Student: What is the target, and where does the binder sit?

Tutor: It is a RelE/ParE family toxin from a type II toxin-antitoxin system of Acidobacteriaceae. The binder, a nanobody, sits across helices and strands near its N-terminus. All structures and outcomes here are computational predictions, unconfirmed by measurement.

Student: The target sequence is: MPLQVEYHKSAEKYLEKLDQPLQNRIKKKIEEIAAEPDNPRLSLPLAATTKRGSRVGKYRILLLVKEPLLYVVEVDSRGQIYRTL

The starting binder is: EVQLVESGGGLVEAGGSLRLSCVASGLTSSIRAMAWFRQVPGQEREFVSHITVKLGWTYYADSVKGRFTISRDNAKNAMYLQMNELKPDDTAVYYCAARRAYGWGLREPERYDFWGQGTQVTVSS

Backbone model:
Amino acid sequence: MPLQVEYHKSAEKYLEKLDQPLQNRIKKKIEEIAAEPDNPRLSLPLAATTKRGSRVGKYRILLLVKEPLLYVVEVDSRGQIYRTL
Amino acid sequence: EVQLVESGGGLVEAGGSLRLSCVASGLTSSIRAMAWFRQVPGQEREFVSHITVKLGWTYYADSVKGRFTISRDNAKNAMYLQMNELKPDDTAVYYCAARRAYGWGLREPERYDFWGQGTQVTVSS
């Protein structure tokens, strides 16, 4: 059963600013990750943290798995997401 | 302030369908998400589904996934719940809820700021 997705407010606000085709691409990727949270083709564990990372084009997605939930912690295009780890 | 009014409840045979409506009025521009919850007397409110207002992204409780569809008409400030393949276990009072906040807690009733009066759905066997 796929994980249920919840978004941090900063990730939700960031996503609202993107155009709709890009929102849909990111949503689709997150849903794929929620269905296969351990699949390394979809997301990878990050060093020194319990979080995982994924990408859609230039956009990076920071994720936290706490079954039965997948938390989308941050979405960013500038690479700053990984500096706060 | 936001007011929510539900309609569309009633008595239906198992396997049947109903469509619930929730119309929002007042300061509706402050709403970030809307949801349906349901409650059987003597039990806590159970999350059914929610929709985010700007992204339009939908989520469902496992017990209703594939049978229920949430949607929203932004022009009318209305939210709908299409309920298909109804089961006796779906019998409950259904509540519309709305919240101003972004973020976590989409399934938690305490994270919602405004509530409707509820509409009874009864599914007979």
């Amino acid at each position: 059963m796929p994980l249920q997705v919840e978004y941090h407010k900063s990730a939700e606000k960031y996503l609202e600013k993107l155009d709709q085709p890009l929102q849909n691409r990111i949503k689709k990727k997150i849903e794929e990750i929620a269905a296969e949270p351990d699949n390394p083709r979809l997301s990878l564990p990050l060093a020194a943290t319990t979080k995982r990372g994924s990408r859609v084009g230039k956009y990076r997605i920071l994720l936290l798995v706490k079954e039965p939930l997948l938390y989308v912690v941050e979405v960013d295009s500038r690479g700053q997401i990984y500096r706060t780890l | 302030e936001v007011q929510l009014v539900e309609s569309g409840g009633g008595l239906v045979e198992a396997g049947g369908s109903l469509r619930l409506s929730c119309v929002a009025s007042g300061l509706t521009s402050s709403i970030r998400a809307m949801a349906w919850f349901r409650q059987v007397p003597g039990q806590e409110r159970e999350f059914v589904s929610h929709i985010t207002v700007k992204l339009g992204w939908t989520y469902y409780a496992d017990s209703v996934k594939g049978r229920f569809t949430i949607s929203r008409d932004n022009a009318k400030n209305a939210m709908y719940l299409q309920m298909n393949e109804l089961k006796p276990d779906d019998t409950a009072v259904y509540y519309c809820a709305a919240r101003r906040a972004y973020g976590w807690g989409l399934r938690e009733p305490e994270r919602y700021d405004f509530w409707g009066q509820g509409t009874q759905v009864t599914v007979s066997s």

Numbering is sequential along each chain, with no antibody scheme. For the first step, is mutating the binder's leucine 55 to tryptophan likely to hurt the interaction?

Tutor: Yes, it likely hurts badly. Leu55, in CDR2, rests against the target's Leu15, Glu16 and Gln23. Tryptophan yields no reliable complex, perhaps because it is too bulky. The starting design remains the incumbent, the best so far, on which each step builds.

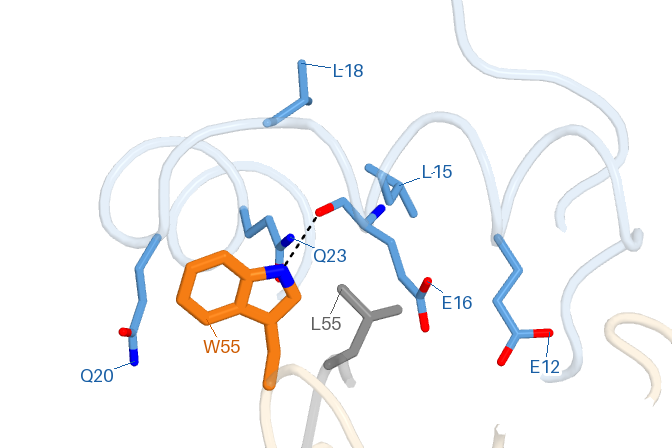
Leucine 55 to tryptophan near target Leu15, Glu16 and Gln23, with the old side chain gray, the new orange and the target blue. These views use one predicted model apiece and draw its polar contacts as dashes; the text goes by what most predictions agree on, which may be fewer bonds.

Student: Would you expect leucine 106 to valine to destabilise the complex?

Tutor: No, predicted stability is about the same. Valine at this CDR3 position meets the target's Glu6, which leucine only grazes, but brings no clear benefit. Leucine stays.

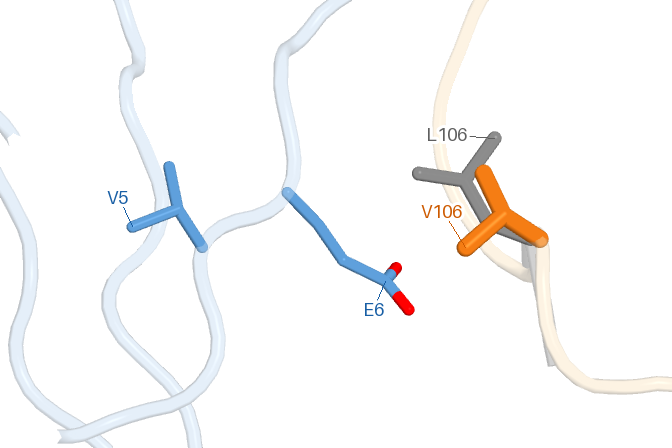
Leucine 106 to valine beside target Val5 and Glu6.

Student: Will leucine 55 to valine engage the target more strongly?

Tutor: No, less strongly in the prediction, so it is dropped. Valine keeps the target's Glu16 and Gln23 but loses Leu15, apparently too short to reach it. The binder's Trp57 also loses target Gln23.

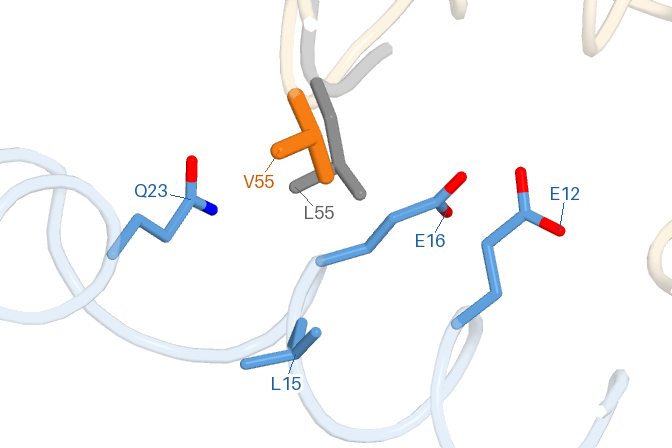
Leucine 55 to valine near target Leu15, Glu16 and Gln23.

Student: Does tryptophan 104 to isoleucine reduce affinity?

Tutor: No, predicted affinity rises, making this the incumbent. Trp104, in CDR3, lies against the target's Glu6, Tyr7, His8 and Tyr71. Isoleucine keeps His8 and Tyr71 and forms a backbone-to-backbone hydrogen bond with Tyr7. Its compact, branched shape may let the main chains pair.

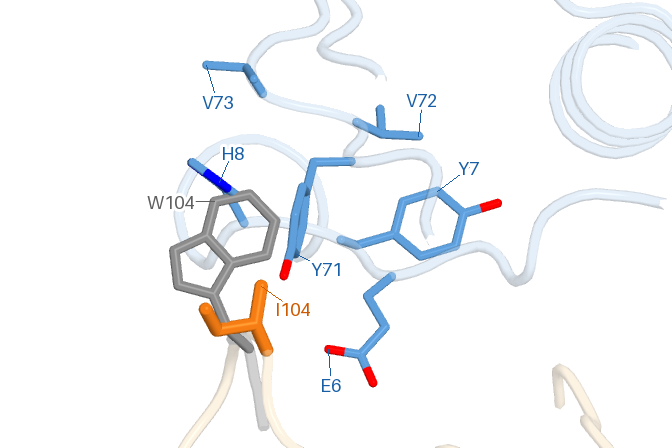
Tryptophan 104 to isoleucine near target Tyr7, His8 and Tyr71.

Student: Is isoleucine 104 to histidine likely to hurt?

Tutor: Yes, likely a great deal, so isoleucine stays. Histidine touches only the target's Glu6, losing His8, Tyr71 and the Tyr7 backbone bond. Being smaller than tryptophan is evidently insufficient; nonpolar character probably matters too.

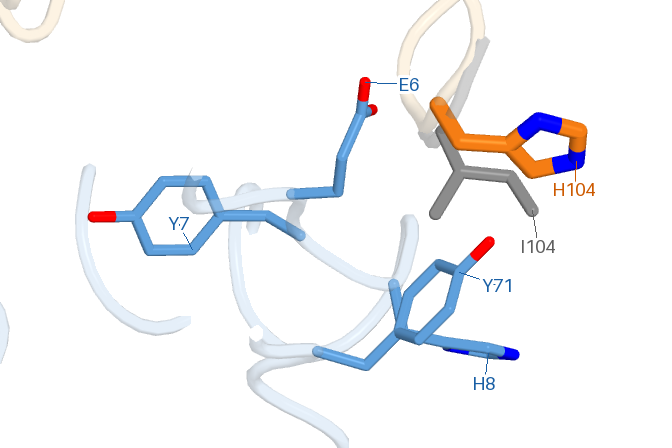
Isoleucine 104 to histidine near target Glu6, His8 and Tyr71.

Student: Would tyrosine 102 to histidine, with leucine 106 to serine, destabilise the complex?

Tutor: Yes, severely, by prediction. Tyr102, in CDR3, spans the target's helical Lys9, Glu12, Lys13 and Glu16, hydrogen bonding to Glu16. Histidine loses Glu16 and bonds to Glu12 instead, while Ser106 gains hydrogen bonds to target Glu6. New bonds don't rescue the pair, and both are discarded.

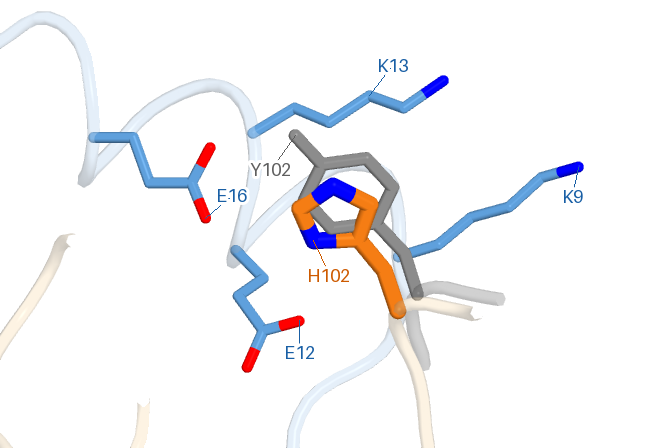
Tyrosine 102 to histidine near target Lys9, Glu12, Lys13 and Glu16.

Student: Will tryptophan 57 to aspartate strengthen engagement?

Tutor: No, modelled engagement is far weaker, so tryptophan stays. In CDR2, it covers the target's Tyr7, Leu15, Gln23 and Lys27. Aspartate bonds to Tyr7 and forms a salt bridge with Lys27, but abandons the others. The binder's Leu55 gains contacts, while its Tyr59 and Ile104 lose hydrogen bonds to Tyr7. Charge pairing seems a poor substitute for broad coverage.

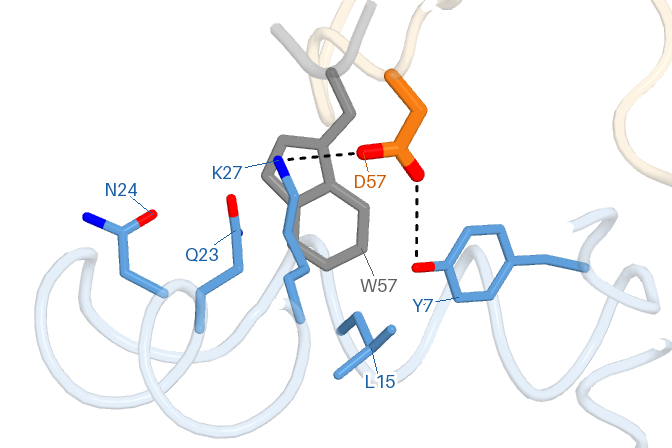
Tryptophan 57 to aspartate near target Tyr7, Leu15, Gln23 and Lys27.

Student: Does tryptophan 57 to tyrosine, with tyrosine 102 to lysine, reduce affinity?

Tutor: Yes, predicted affinity falls sharply, and neither is kept. No dependable placement emerges. Tyrosine offers a smaller ring, and Lys102 might repel the target's Lys9 and Lys13, but their effects can't be separated.

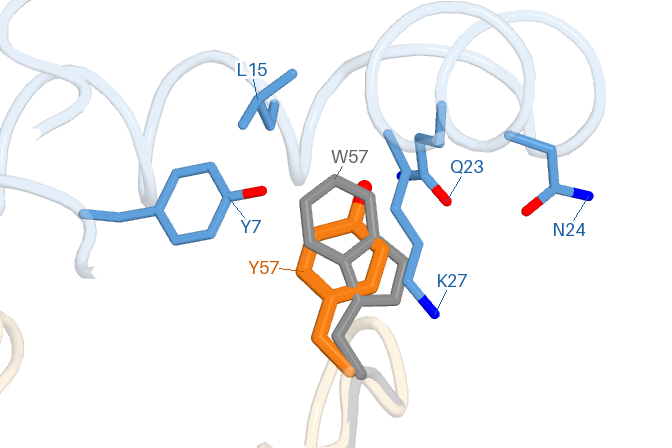
Tryptophan 57 to tyrosine, laid onto the earlier pose, near target Tyr7 and Lys27.

Student: Is glycine 103 to leucine, with leucine 106 to methionine, likely to hurt?

Tutor: Yes, the predicted damage is large, leaving no credible complex, so both go. The backbone of Gly103, in CDR3, hydrogen bonds to the target's Glu12. A side chain might crowd that approach, though methionine could contribute.

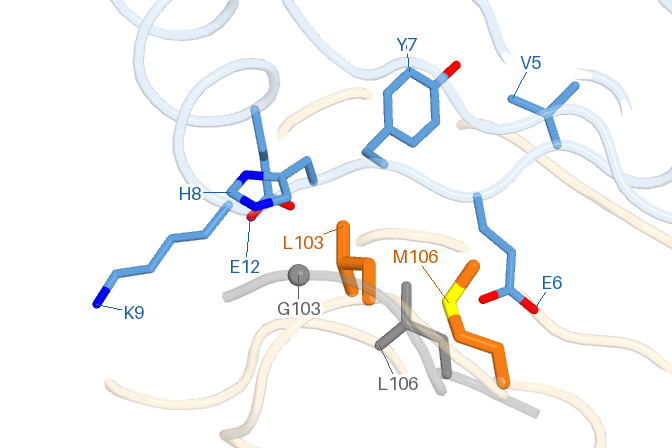
Glycine 103 to leucine and leucine 106 to methionine near target Glu6 and Glu12.

Student: Would glycine 105 to glutamate, with arginine 107 to lysine, destabilise the complex?

Tutor: Yes, it is likely much less stable, with no trustworthy arrangement, so the incumbent stands. In CDR3, Gly105's backbone bonds to the target's Glu6, and Arg107 bonds to its Gln4. Glutamate could repel Glu6, and lysine offers fewer bonding options; either may be responsible.

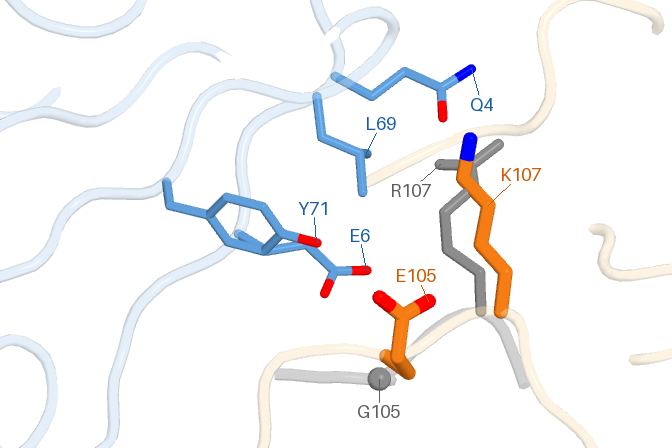
Glycine 105 to glutamate and arginine 107 to lysine, laid onto the earlier pose, near target Gln4 and Glu6.

Student: Will tryptophan 57 to tyrosine, with isoleucine 104 to phenylalanine, strengthen engagement?

Tutor: No, expected engagement is far weaker, and both are rejected. Each replaces a side chain beside the target's Tyr7, but without a convincing complex, contacts can't explain the loss.

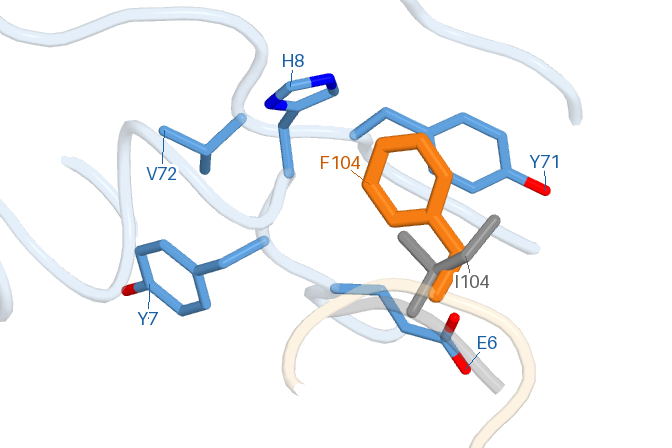
Isoleucine 104 to phenylalanine near target Tyr7, His8 and Tyr71.

Student: Does lysine 54 to tyrosine reduce affinity?

Tutor: Yes, computed affinity drops steeply, so lysine stays. Lys54, in CDR2, lies against the target's Glu16, while the variant has no well-defined placement. A flexible, positive side chain plausibly suits that acidic neighbour better.

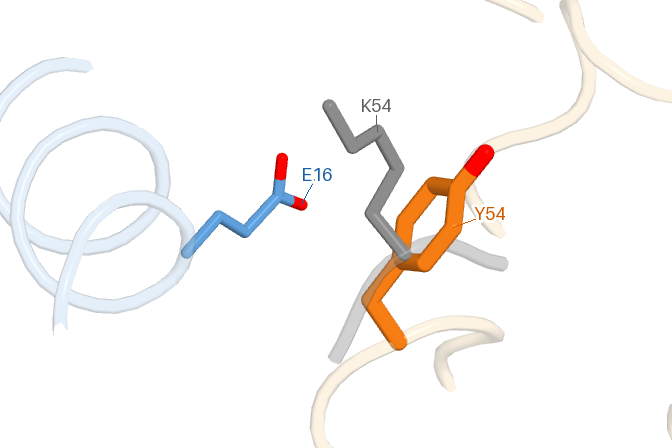
Lysine 54 to tyrosine beside target Glu16.

Student: Is tryptophan 57 to phenylalanine, with isoleucine 104 to tryptophan, likely to hurt?

Tutor: Yes, likely heavily, so neither survives. Phe57 keeps the target's Tyr7 and Lys27 but loses Leu15 and Gln23. Trp104 restores its original contacts without the Tyr7 backbone bond, undoing an earlier gain. The binder's Tyr59 and Arg107 also lose hydrogen bonds.

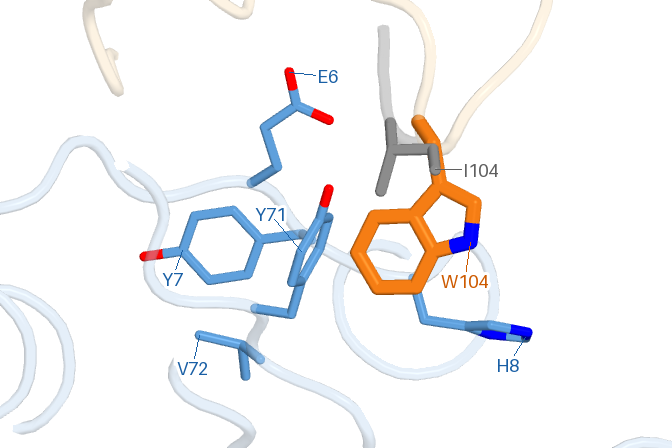
Isoleucine 104 to tryptophan near target Glu6, Tyr7, His8 and Tyr71.

Student: Would tyrosine 102 to serine, with glycine 103 to serine, destabilise the complex?

Tutor: Yes, greatly in the model, and both are dropped. The binder shifts: Ser102 leaves the target's helix and merely brushes Glu6 and Tyr7, while Ser103 meets Tyr71. The binder's Arg32 gains a salt bridge to target Glu12, but Ile104 loses its backbone bond. The original pair probably helps position CDR3.

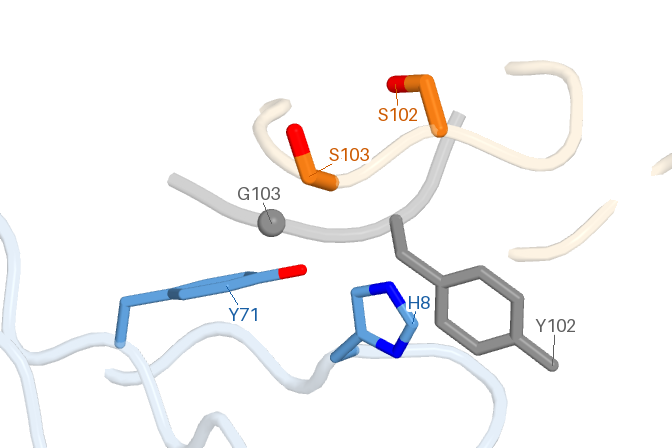
Tyrosine 102 and glycine 103 to serine near target His8 and Tyr71, with the old binder laid onto the new pose.

Student: Will leucine 55 to asparagine strengthen engagement?

Tutor: No, predicted engagement is far weaker, with no reliable fit. Asparagine is similar in size but polar, presumably a poor partner for the target's Leu15. Alongside tryptophan and valine, this suggests both size and greasiness matter. Leucine stays.

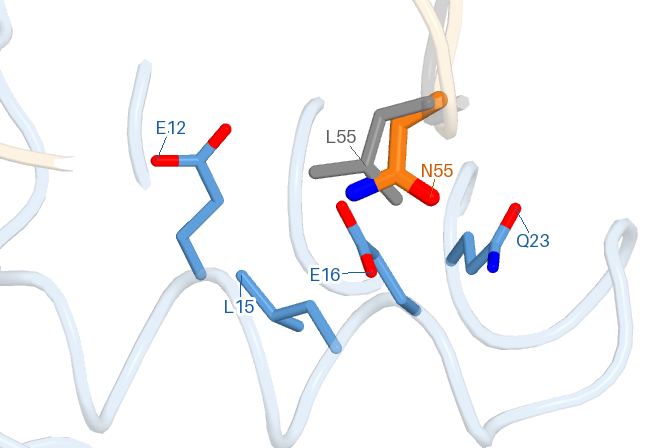
Leucine 55 to asparagine, laid onto the earlier pose, near target Leu15, Glu16 and Gln23.

Student: Does threonine 52 to isoleucine reduce affinity?

Tutor: No, predicted affinity increases, giving a new incumbent. Thr52, in CDR2, hardly reaches the target's Glu12, whereas isoleucine nestles against Glu12 and Tyr7. The added nonpolar surface seems to outweigh losing the bond from binder Arg107 to target Gln4.

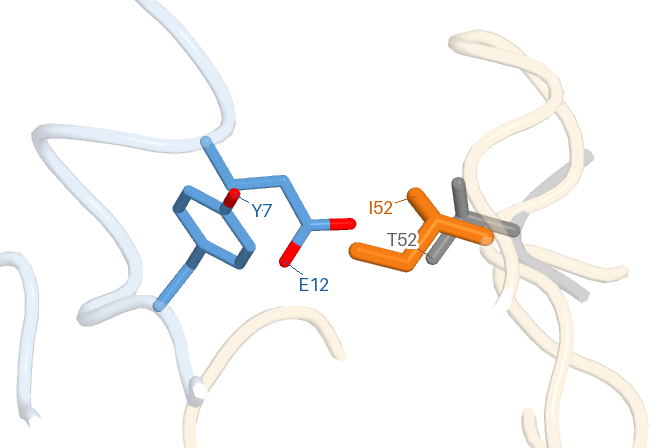
Threonine 52 to isoleucine beside target Tyr7 and Glu12.

Student: Is tyrosine 59 to histidine, with leucine 106 to isoleucine, likely to hurt?

Tutor: No, it should help, and both are kept. His59, in CDR2, only skims the target's Val5 and Tyr7, giving up tyrosine's hydrogen bond to Tyr7, while Ile106 settles against Glu6. The binder's Arg107 regains its Gln4 bond, bonds to Val5's backbone and forms a salt bridge with Glu6. That may explain the gain, but neither mutation can be credited alone.

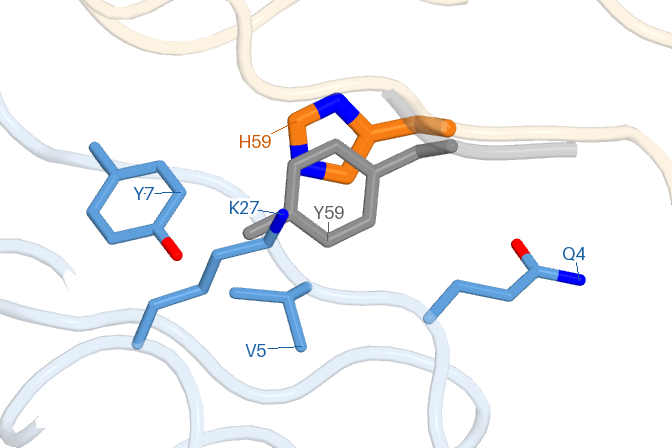
Tyrosine 59 to histidine near target Val5 and Tyr7.

Student: Which design is best overall?

Tutor: That one, carrying Ile52, His59, Ile104 and Ile106. It is predicted to bind far better than the start, with a confidently modelled interface: EVQLVESGGGLVEAGGSLRLSCVASGLTSSIRAMAWFRQVPGQEREFVSHIIVKLGWTHYADSVKGRFTISRDNAKNAMYLQMNELKPDDTAVYYCAARRAYGIGIREPERYDFWGQGTQVTVSS

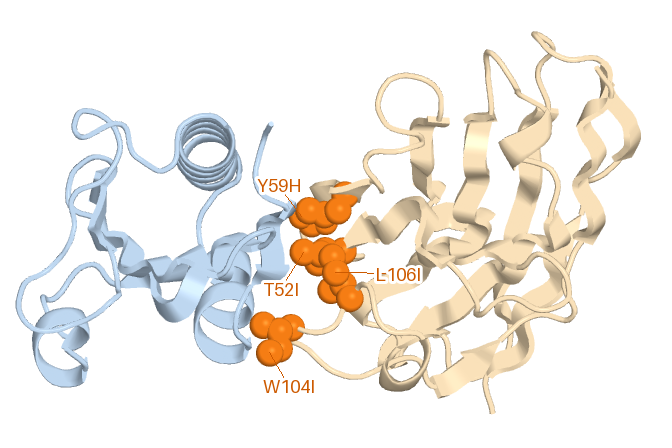
The final complex, target pale blue and binder pale orange, with changed side chains as orange spheres.

Student: What does this target want from a binder?

Tutor: In CDR2, the predictions favor Ile52 against the target's Glu12, Lys54 beside Glu16, Leu55 reaching Leu15, and Trp57's broad ring covering Tyr7 through to Lys27. In CDR3, they favor compact, nonpolar Ile104, whose backbone pairs with target Tyr7. Tyr102 along the helix, glycines 103 and 105 bonding through their backbones, and Arg107 at target Gln4 to Glu6 also appear valuable, though they change only in pairs. Binder positions 59 and 106 seem more tolerant.

The predictions disfavor resizing or adding polarity at binder position 55, shrinking 57, and placing rings at 54 or 104. They also warn against trading broad, close packing for a new hydrogen bond or salt bridge.